Q: The target is a cupin from Halorubrum distributum, with the sequence MDVIRIDEISEENRGEYSIKRLFTEQLEHDVENVGFYRTLIPEGNKVAKHHHENLDEVLYFLTDGIVETDEEIIEFNTGDSMVLKKGDNHEIRAENGEVRLIAVKLPNHKEDKTMASS

The starting minibinder is NEDEEELEGLARAMLIVAQILYSQGDVEATRRFLELTKRKLKGKMGPRFRRELNYMLSIVEAEEDSQ

Predicted structure:
């Protein structure tokens, strides 16, 4: 049994944004584990457009934010979510203030990130 | 404060995962994930979230019992 103490979790900087790895859990079914991340994007910064090859992802917005896909630009409000499947390119932008969200990786493959050429 | 907001967000995200698992027909994974949510957030969630979580658990348990 693991206790989540957010203030004991290290902030990991990625240059234009930062993450906290909140926890991972081993599941017994087809989703073998799950990763929960808090992503913080300072105003003016972004998570560059990318997709995942071997996982699905859920974004749950704690603030307002903007996501650009290959097809459109989508505005999100606090409490909105987005489900991303294999190959879904997305870029998350903090255009009107800091963006915070929970990202869920199903399953959690730490290095499964493929940058989009744009 | 931000810590409480982030814990609330985590709880909501975990409920979304449970809903996804349920919509895929994996009732066992749904129950396990709802119980994990309950354990991870024990004592940290208000009555509204506890009622929501317990409601989802009751749906899953009824389906498991209805052979």

A: All structures and binding effects discussed here are computed predictions, not measurements.

Q: True or false: E2W is predicted to outperform the starting design.

A: False, the two are expected to tie. In the binder's first helix, Glu2 sits near the like-charged target Glu98. Tryptophan instead hydrogen-bonds to the backbone of target Ile4, but the pose shifts and binder Glu6, Ala13 and Val17 lose some packing, perhaps cancelling the gain. The starting design stays.

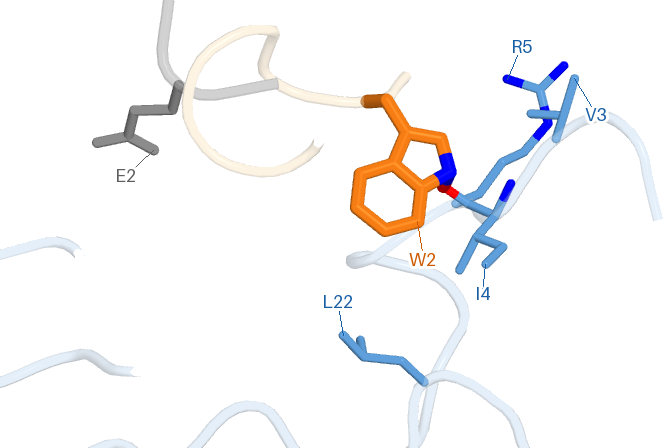
E2W near target Ile4 and Arg5, with the old binder overlaid on the new pose; old side chains are gray, new ones orange and target residues blue. Only one of the repeated predictions is pictured each time, with dashes for its possible hydrogen bonds; the discussion ignores those that don't recur across predictions.

Q: How does M14L compare with the best design so far in predicted affinity?

A: It falls short. Binder Met14, in the first helix, rests against target Phe23 and Phe36. Leucine yields no reliable pose, possibly because its branched side chain fits these rings less well than flexible methionine.

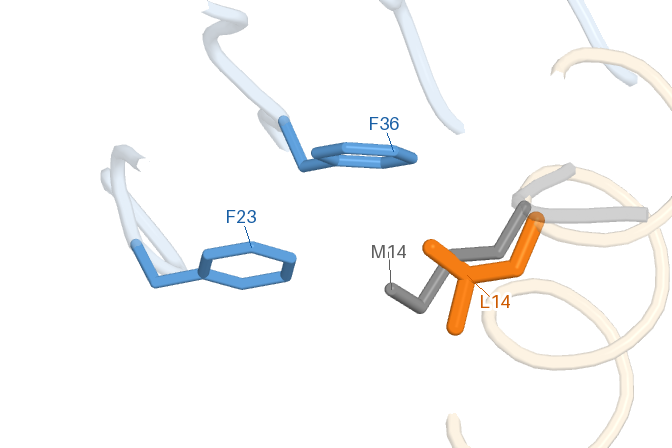
M14L, overlaid on the earlier pose, beside target Phe23 and Phe36.

Q: Is predicted binding preserved, improved or reduced following M14V/V17F/D26L?

A: Reduced, with the binder's placement uncertain. Valine shortens binder Met14, while phenylalanine enlarges Val17, which lay against target Phe36 and Leu106. Asp26, in the binder's loop, only grazed target His29. A gap or crowding is plausible, but no single substitution can be blamed.

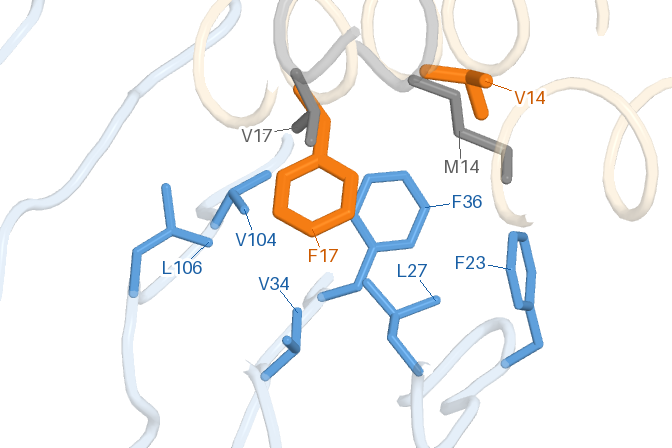
M14V and V17F among target Phe23, Phe36, Val104 and Leu106.

Q: Is L7S modelled as a stronger or weaker binder?

A: Weaker, and no dependable pose emerges. Leu7, in the binder's first helix, only brushes target Ile6, so its contacts do not explain the loss. Serine may support the helix less well.

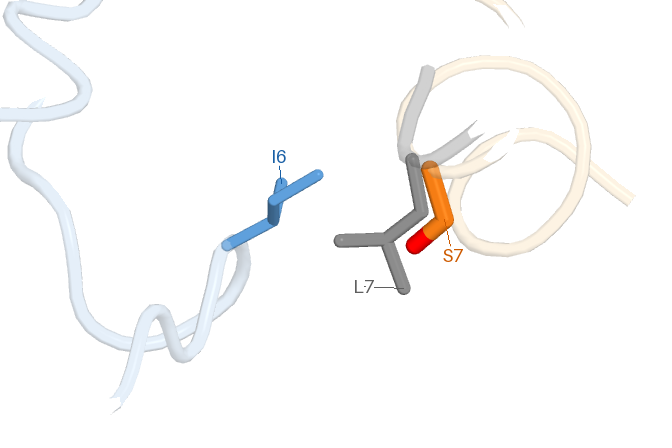
L7S, overlaid on the earlier pose, near target Ile6.

Q: Could D26T boost predicted binding?

A: No, it likely stays level. The binder's loop gives up its faint touch on target His29, apparently at little cost. Binder Glu2 and Glu6 pick up contacts with target Arg100 and Ile6, respectively, without a clear benefit. The starting design remains the best so far.

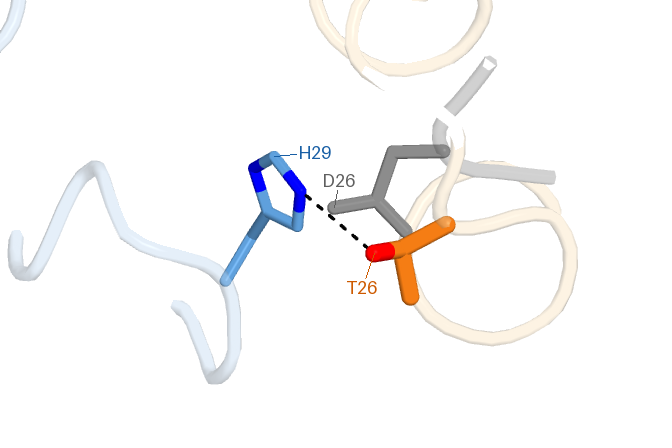
D26T near target His29.

Q: Is predicted binding lost with R12N/R32Q/F33N?

A: Yes, it declines sharply, leaving no trustworthy pose. Binder Arg12 lay against target Tyr60. In the binder's second helix, Arg32 formed a salt bridge with target Glu28, and Phe33 nestled against target Leu27 and Phe36. Neutral polar replacements remove both charge and hydrophobic surface, though their separate costs are unknown.

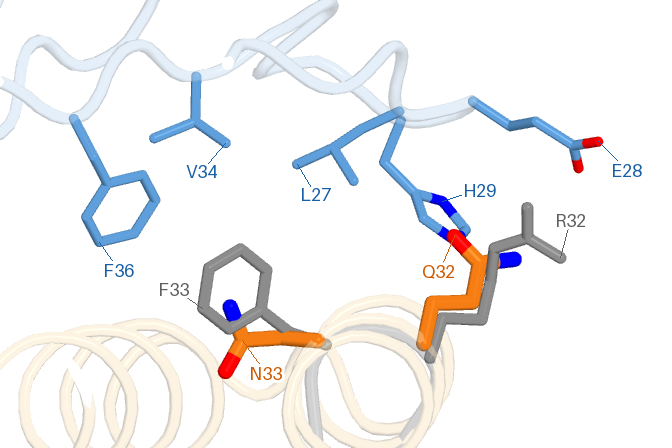
R32Q and F33N, overlaid on the earlier pose, near target Leu27, Glu28 and Phe36.

Q: True or false: I16L/D26E/K40S should outperform the best design so far.

A: False, it is predicted to underperform, and its pose is unresolved. Binder Ile16 fitted against target Val58 and Tyr60, where leucine's different branching might matter. Binder Asp26 and Lys40 made only glancing contacts. Any of the three substitutions could contribute.

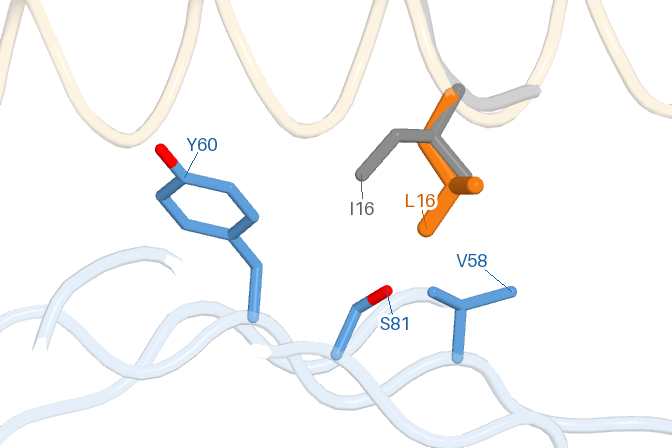
I16L, overlaid on the earlier pose, beside target Val58, Tyr60 and Ser81.

Q: How does K40Q compare in expected affinity?

A: It falls short, with no convincing pose. Lys40, in the binder's second helix, lightly touches target Asp2, Ile4, Phe23 and Glu25. Glutamine is shorter and neutral, so lysine's reach or its attraction to those two acids may matter.

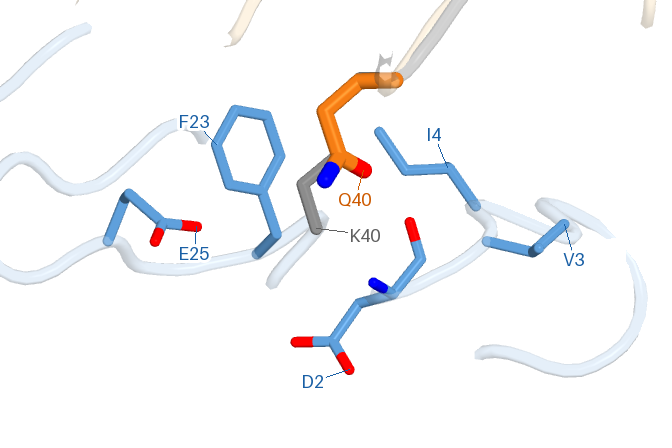
K40Q, overlaid on the earlier pose, near target Asp2, Ile4, Phe23 and Glu25.

Q: Does E6R/M14N/E28K preserve, improve or reduce modelled binding?

A: It greatly reduces it, and the binder cannot be placed reliably. Binder Glu6 formed a salt bridge with target Arg38, which arginine would repel. Asparagine puts a polar group where binder Met14 met aromatic rings. Binder Glu28 had no consistent contact. The first two substitutions are plausible causes, but neither is isolated.

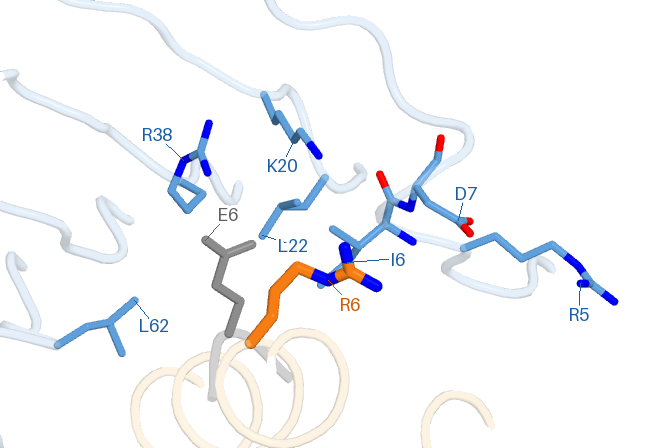
E6R, overlaid on the earlier pose, near target Ile6, Arg38 and Leu62.

Q: Is V17T predicted to bind more strongly or more weakly?

A: Neither, it is about on par. Threonine resembles valine in shape, which may explain the tolerance. Binder position 17 keeps target Leu106 and trades Phe36 for Val104. Binder Ile20 gains packing against target Val58 and Val83, while binder Ala13 loses target Phe36. The substitution is not kept.

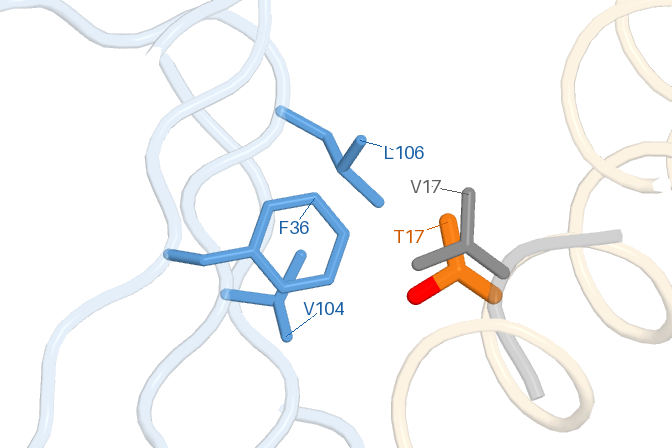
V17T beside target Phe36, Val104 and Leu106.

Q: Could E2R/A29L/R32K strengthen binding in the predictions?

A: Yes, by a large margin. Binder Arg2 turns a repulsion from target Glu98 into a salt bridge, and lies against target Arg100 despite their like charges. In the second helix, binder Leu29 packs against target Leu27, whereas alanine only grazed target His29. Binder Lys32 rests against target Glu28, in place of arginine's salt bridge. Better charge pairing and added hydrophobic contact may both help, but the credit cannot be divided. All three carry forward as the best design so far.

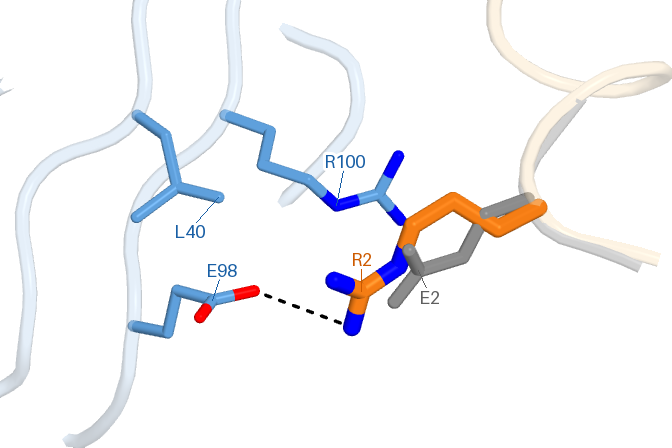
E2R near target Leu40, Glu98 and Arg100.

Q: Does E6N cost predicted binding?

A: Yes, heavily, and no credible pose remains. Binder Glu6 now forms salt bridges with target Arg38 and Arg100 and touches target Leu62. Shorter, neutral asparagine cannot form those bridges. Together with the earlier design containing E6R, this suggests that the site needs a negative charge.

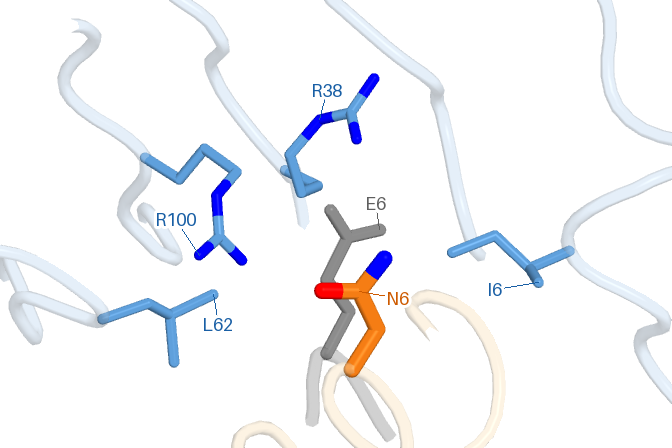
E6N near target Ile6, Arg38, Leu62 and Arg100.

Q: True or false: L7F/L10M/K32V is expected to beat the best design so far.

A: False, it is predicted to bind far more weakly. Binder Leu10 sat against target Leu22, Phe23 and Phe36, whereas methionine only skims target Phe36 and Ile102. Binder Phe7 and Val32 find no lasting contact, and binder Leu29 and Lys40 lose partners. The loss of hydrophobic packing at position 10 is a plausible cause, though it is not tested alone.

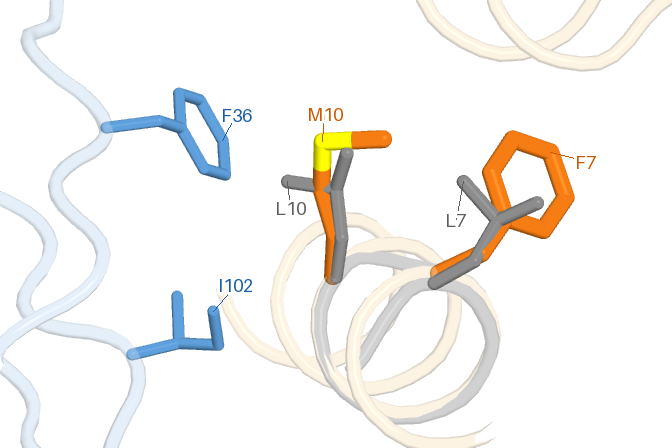
L7F and L10M, with target Phe36 and Ile102 and the old binder overlaid on the new pose.

Q: How does the computed affinity of A13G compare?

A: It falls far short, without a well-defined pose. In the binder's first helix, the methyl group of Ala13 sits against target Ile102. Glycine removes that group and tends to destabilize helices, and either effect could be responsible.

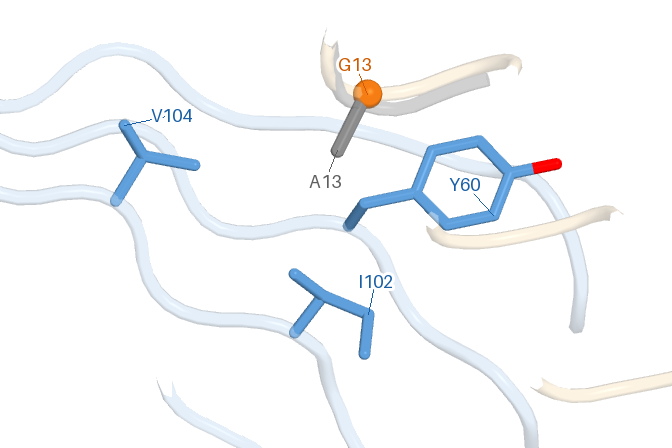
A13G, overlaid on the earlier pose, near target Tyr60, Ile102 and Val104.

Q: Is predicted binding preserved, improved or reduced following Q24R?

A: Greatly improved. Gln24, late in the binder's first helix, only brushed target Lys85. Longer, positively charged arginine forms a salt bridge with target Asp56. Binder Asp3, Leu10 and Ala13 also gain packing against target Ile6, Ile4 and Phe36, respectively, suggesting that the bridge helps seat the whole helix. Q24R joins the best design so far.

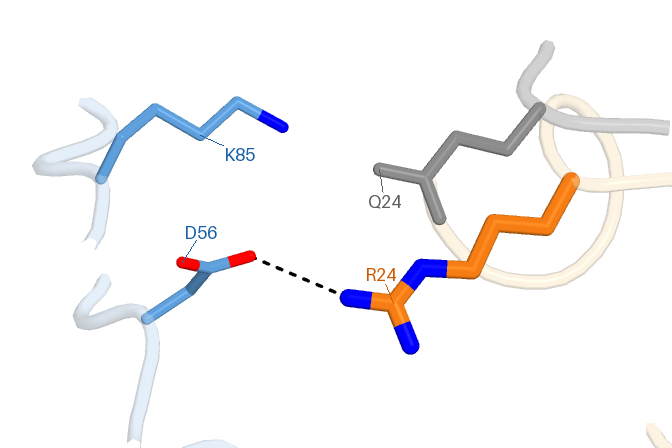
Q24R near target Asp56 and Lys85.

Q: Is E28R a stronger or weaker binder in the models?

A: Neither, it is roughly level. In the binder's second helix, Glu28 lies near the target's own Glu28, and arginine converts that repulsion into a salt bridge. The contacts do not explain why this brings no clear gain. The best design so far is unchanged.

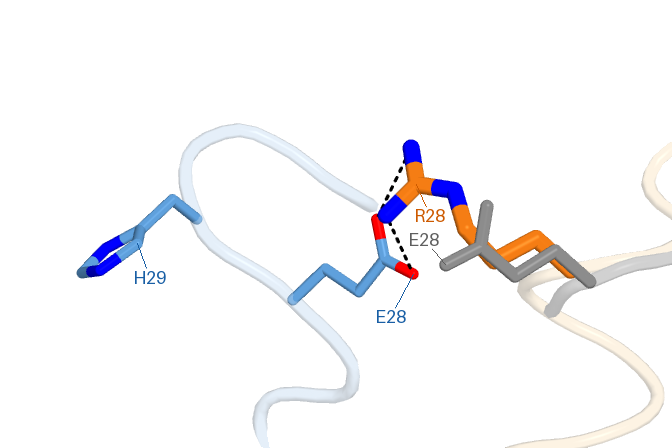
Binder E28R near target Glu28 and His29.

Q: Could L7F/V17T/E28R raise predicted affinity?

A: No, it likely stays level. Binder Phe7 turns a light touch on target Ile6 into packing, and binder Arg28 again pairs with target Glu28. Binder Thr17 keeps target Phe36 and Leu106 but loses Val104, while binder Ile16 loses target Val58. Gains and losses may balance, and none of these substitutions is kept.

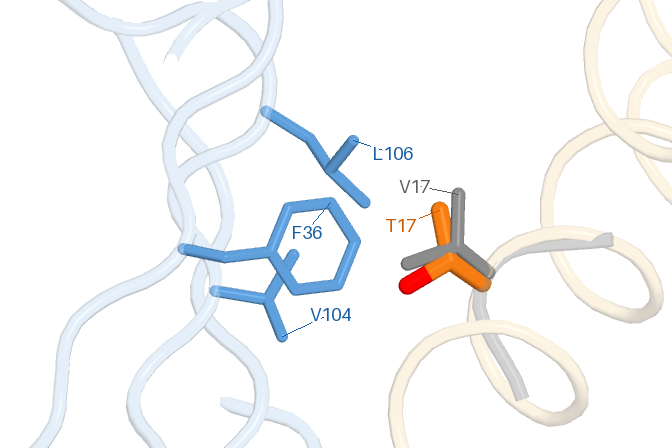
V17T near target Phe36, Val104 and Leu106.

Q: Is modelled binding lost with D26Y/F33L/K40I?

A: Yes, it drops steeply. Binder Tyr26 gains contact with target His29 and Val31. However, binder Leu33 only grazes target Phe23, where the larger phenylalanine packed against target Leu27 and Phe36. Binder Ile40 keeps target Ile4 but loses Phe23, along with lysine's charge. These second-helix losses may outweigh the new loop contacts.

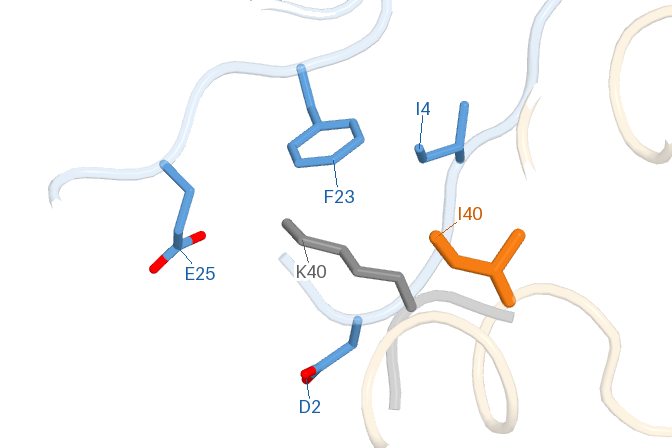
K40I near target Asp2, Ile4, Phe23 and Glu25.

Q: True or false: D26Y alone is predicted to outperform the best design so far.

A: False, the two are expected to tie. Binder Asp26 had no stable partner, while tyrosine lies against target His29 and Val31 and hydrogen-bonds to target Asp30. Binder Asp3 and Val17 lose some packing, perhaps offsetting this. D26Y is not kept, but its neutrality points to F33L, K40I or both as the cause of the preceding drop.

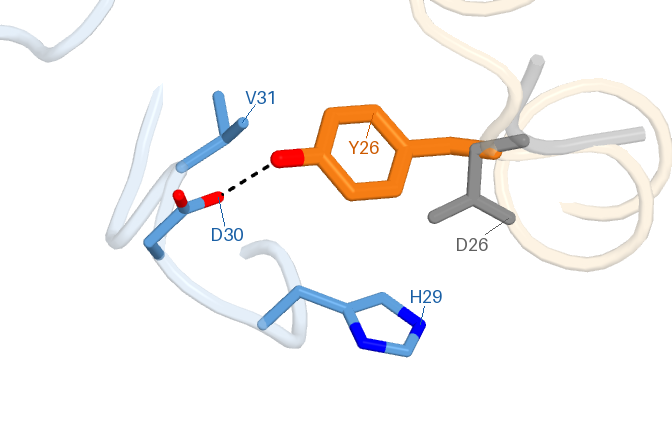
D26Y beside target His29, Asp30 and Val31.

Q: Which design is best overall?

A: The design carrying E2R/Q24R/A29L/R32K, which has a confidently modelled interface and is predicted to bind far better than the start. Its sequence is NRDEEELEGLARAMLIVAQILYSRGDVELTRKFLELTKRKLKGKMGPRFRRELNYMLSIVEAEEDSQ

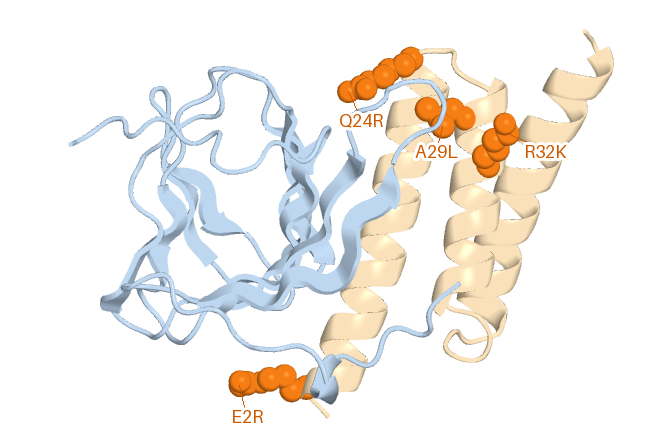
The final complex, with the target pale blue, the binder pale orange and side chains that differ from the start as orange spheres.

Q: What does this target want from a binder?

A: The predictions favor a closely fitted hydrophobic center flanked by complementary charges. Binder Leu10, Ala13, Met14, Ile16, Val17, Leu29 and Phe33 cover a target surface that includes Phe23, Leu27, Phe36, Val58, Tyr60 and Ile102. Shape appears to matter, since even leucine at position 14 or glycine at 13 lowers predicted binding, although threonine is tolerated at 17.

Around that center, they favor glutamate at binder position 6, facing target Arg38 and Arg100, arginine at 24, facing target Asp56, and lysine retained at 40. Arginine at 2, facing target Glu98, is favored as part of a group with Leu29 and Lys32.

The predictions argue against neutralizing binder Glu6 or Lys40, replacing Leu7 with serine, or shrinking the central hydrophobic side chains. Extra contacts at binder positions 26 and 28 bring no clear predicted gain, so a new contact does not by itself make a better design.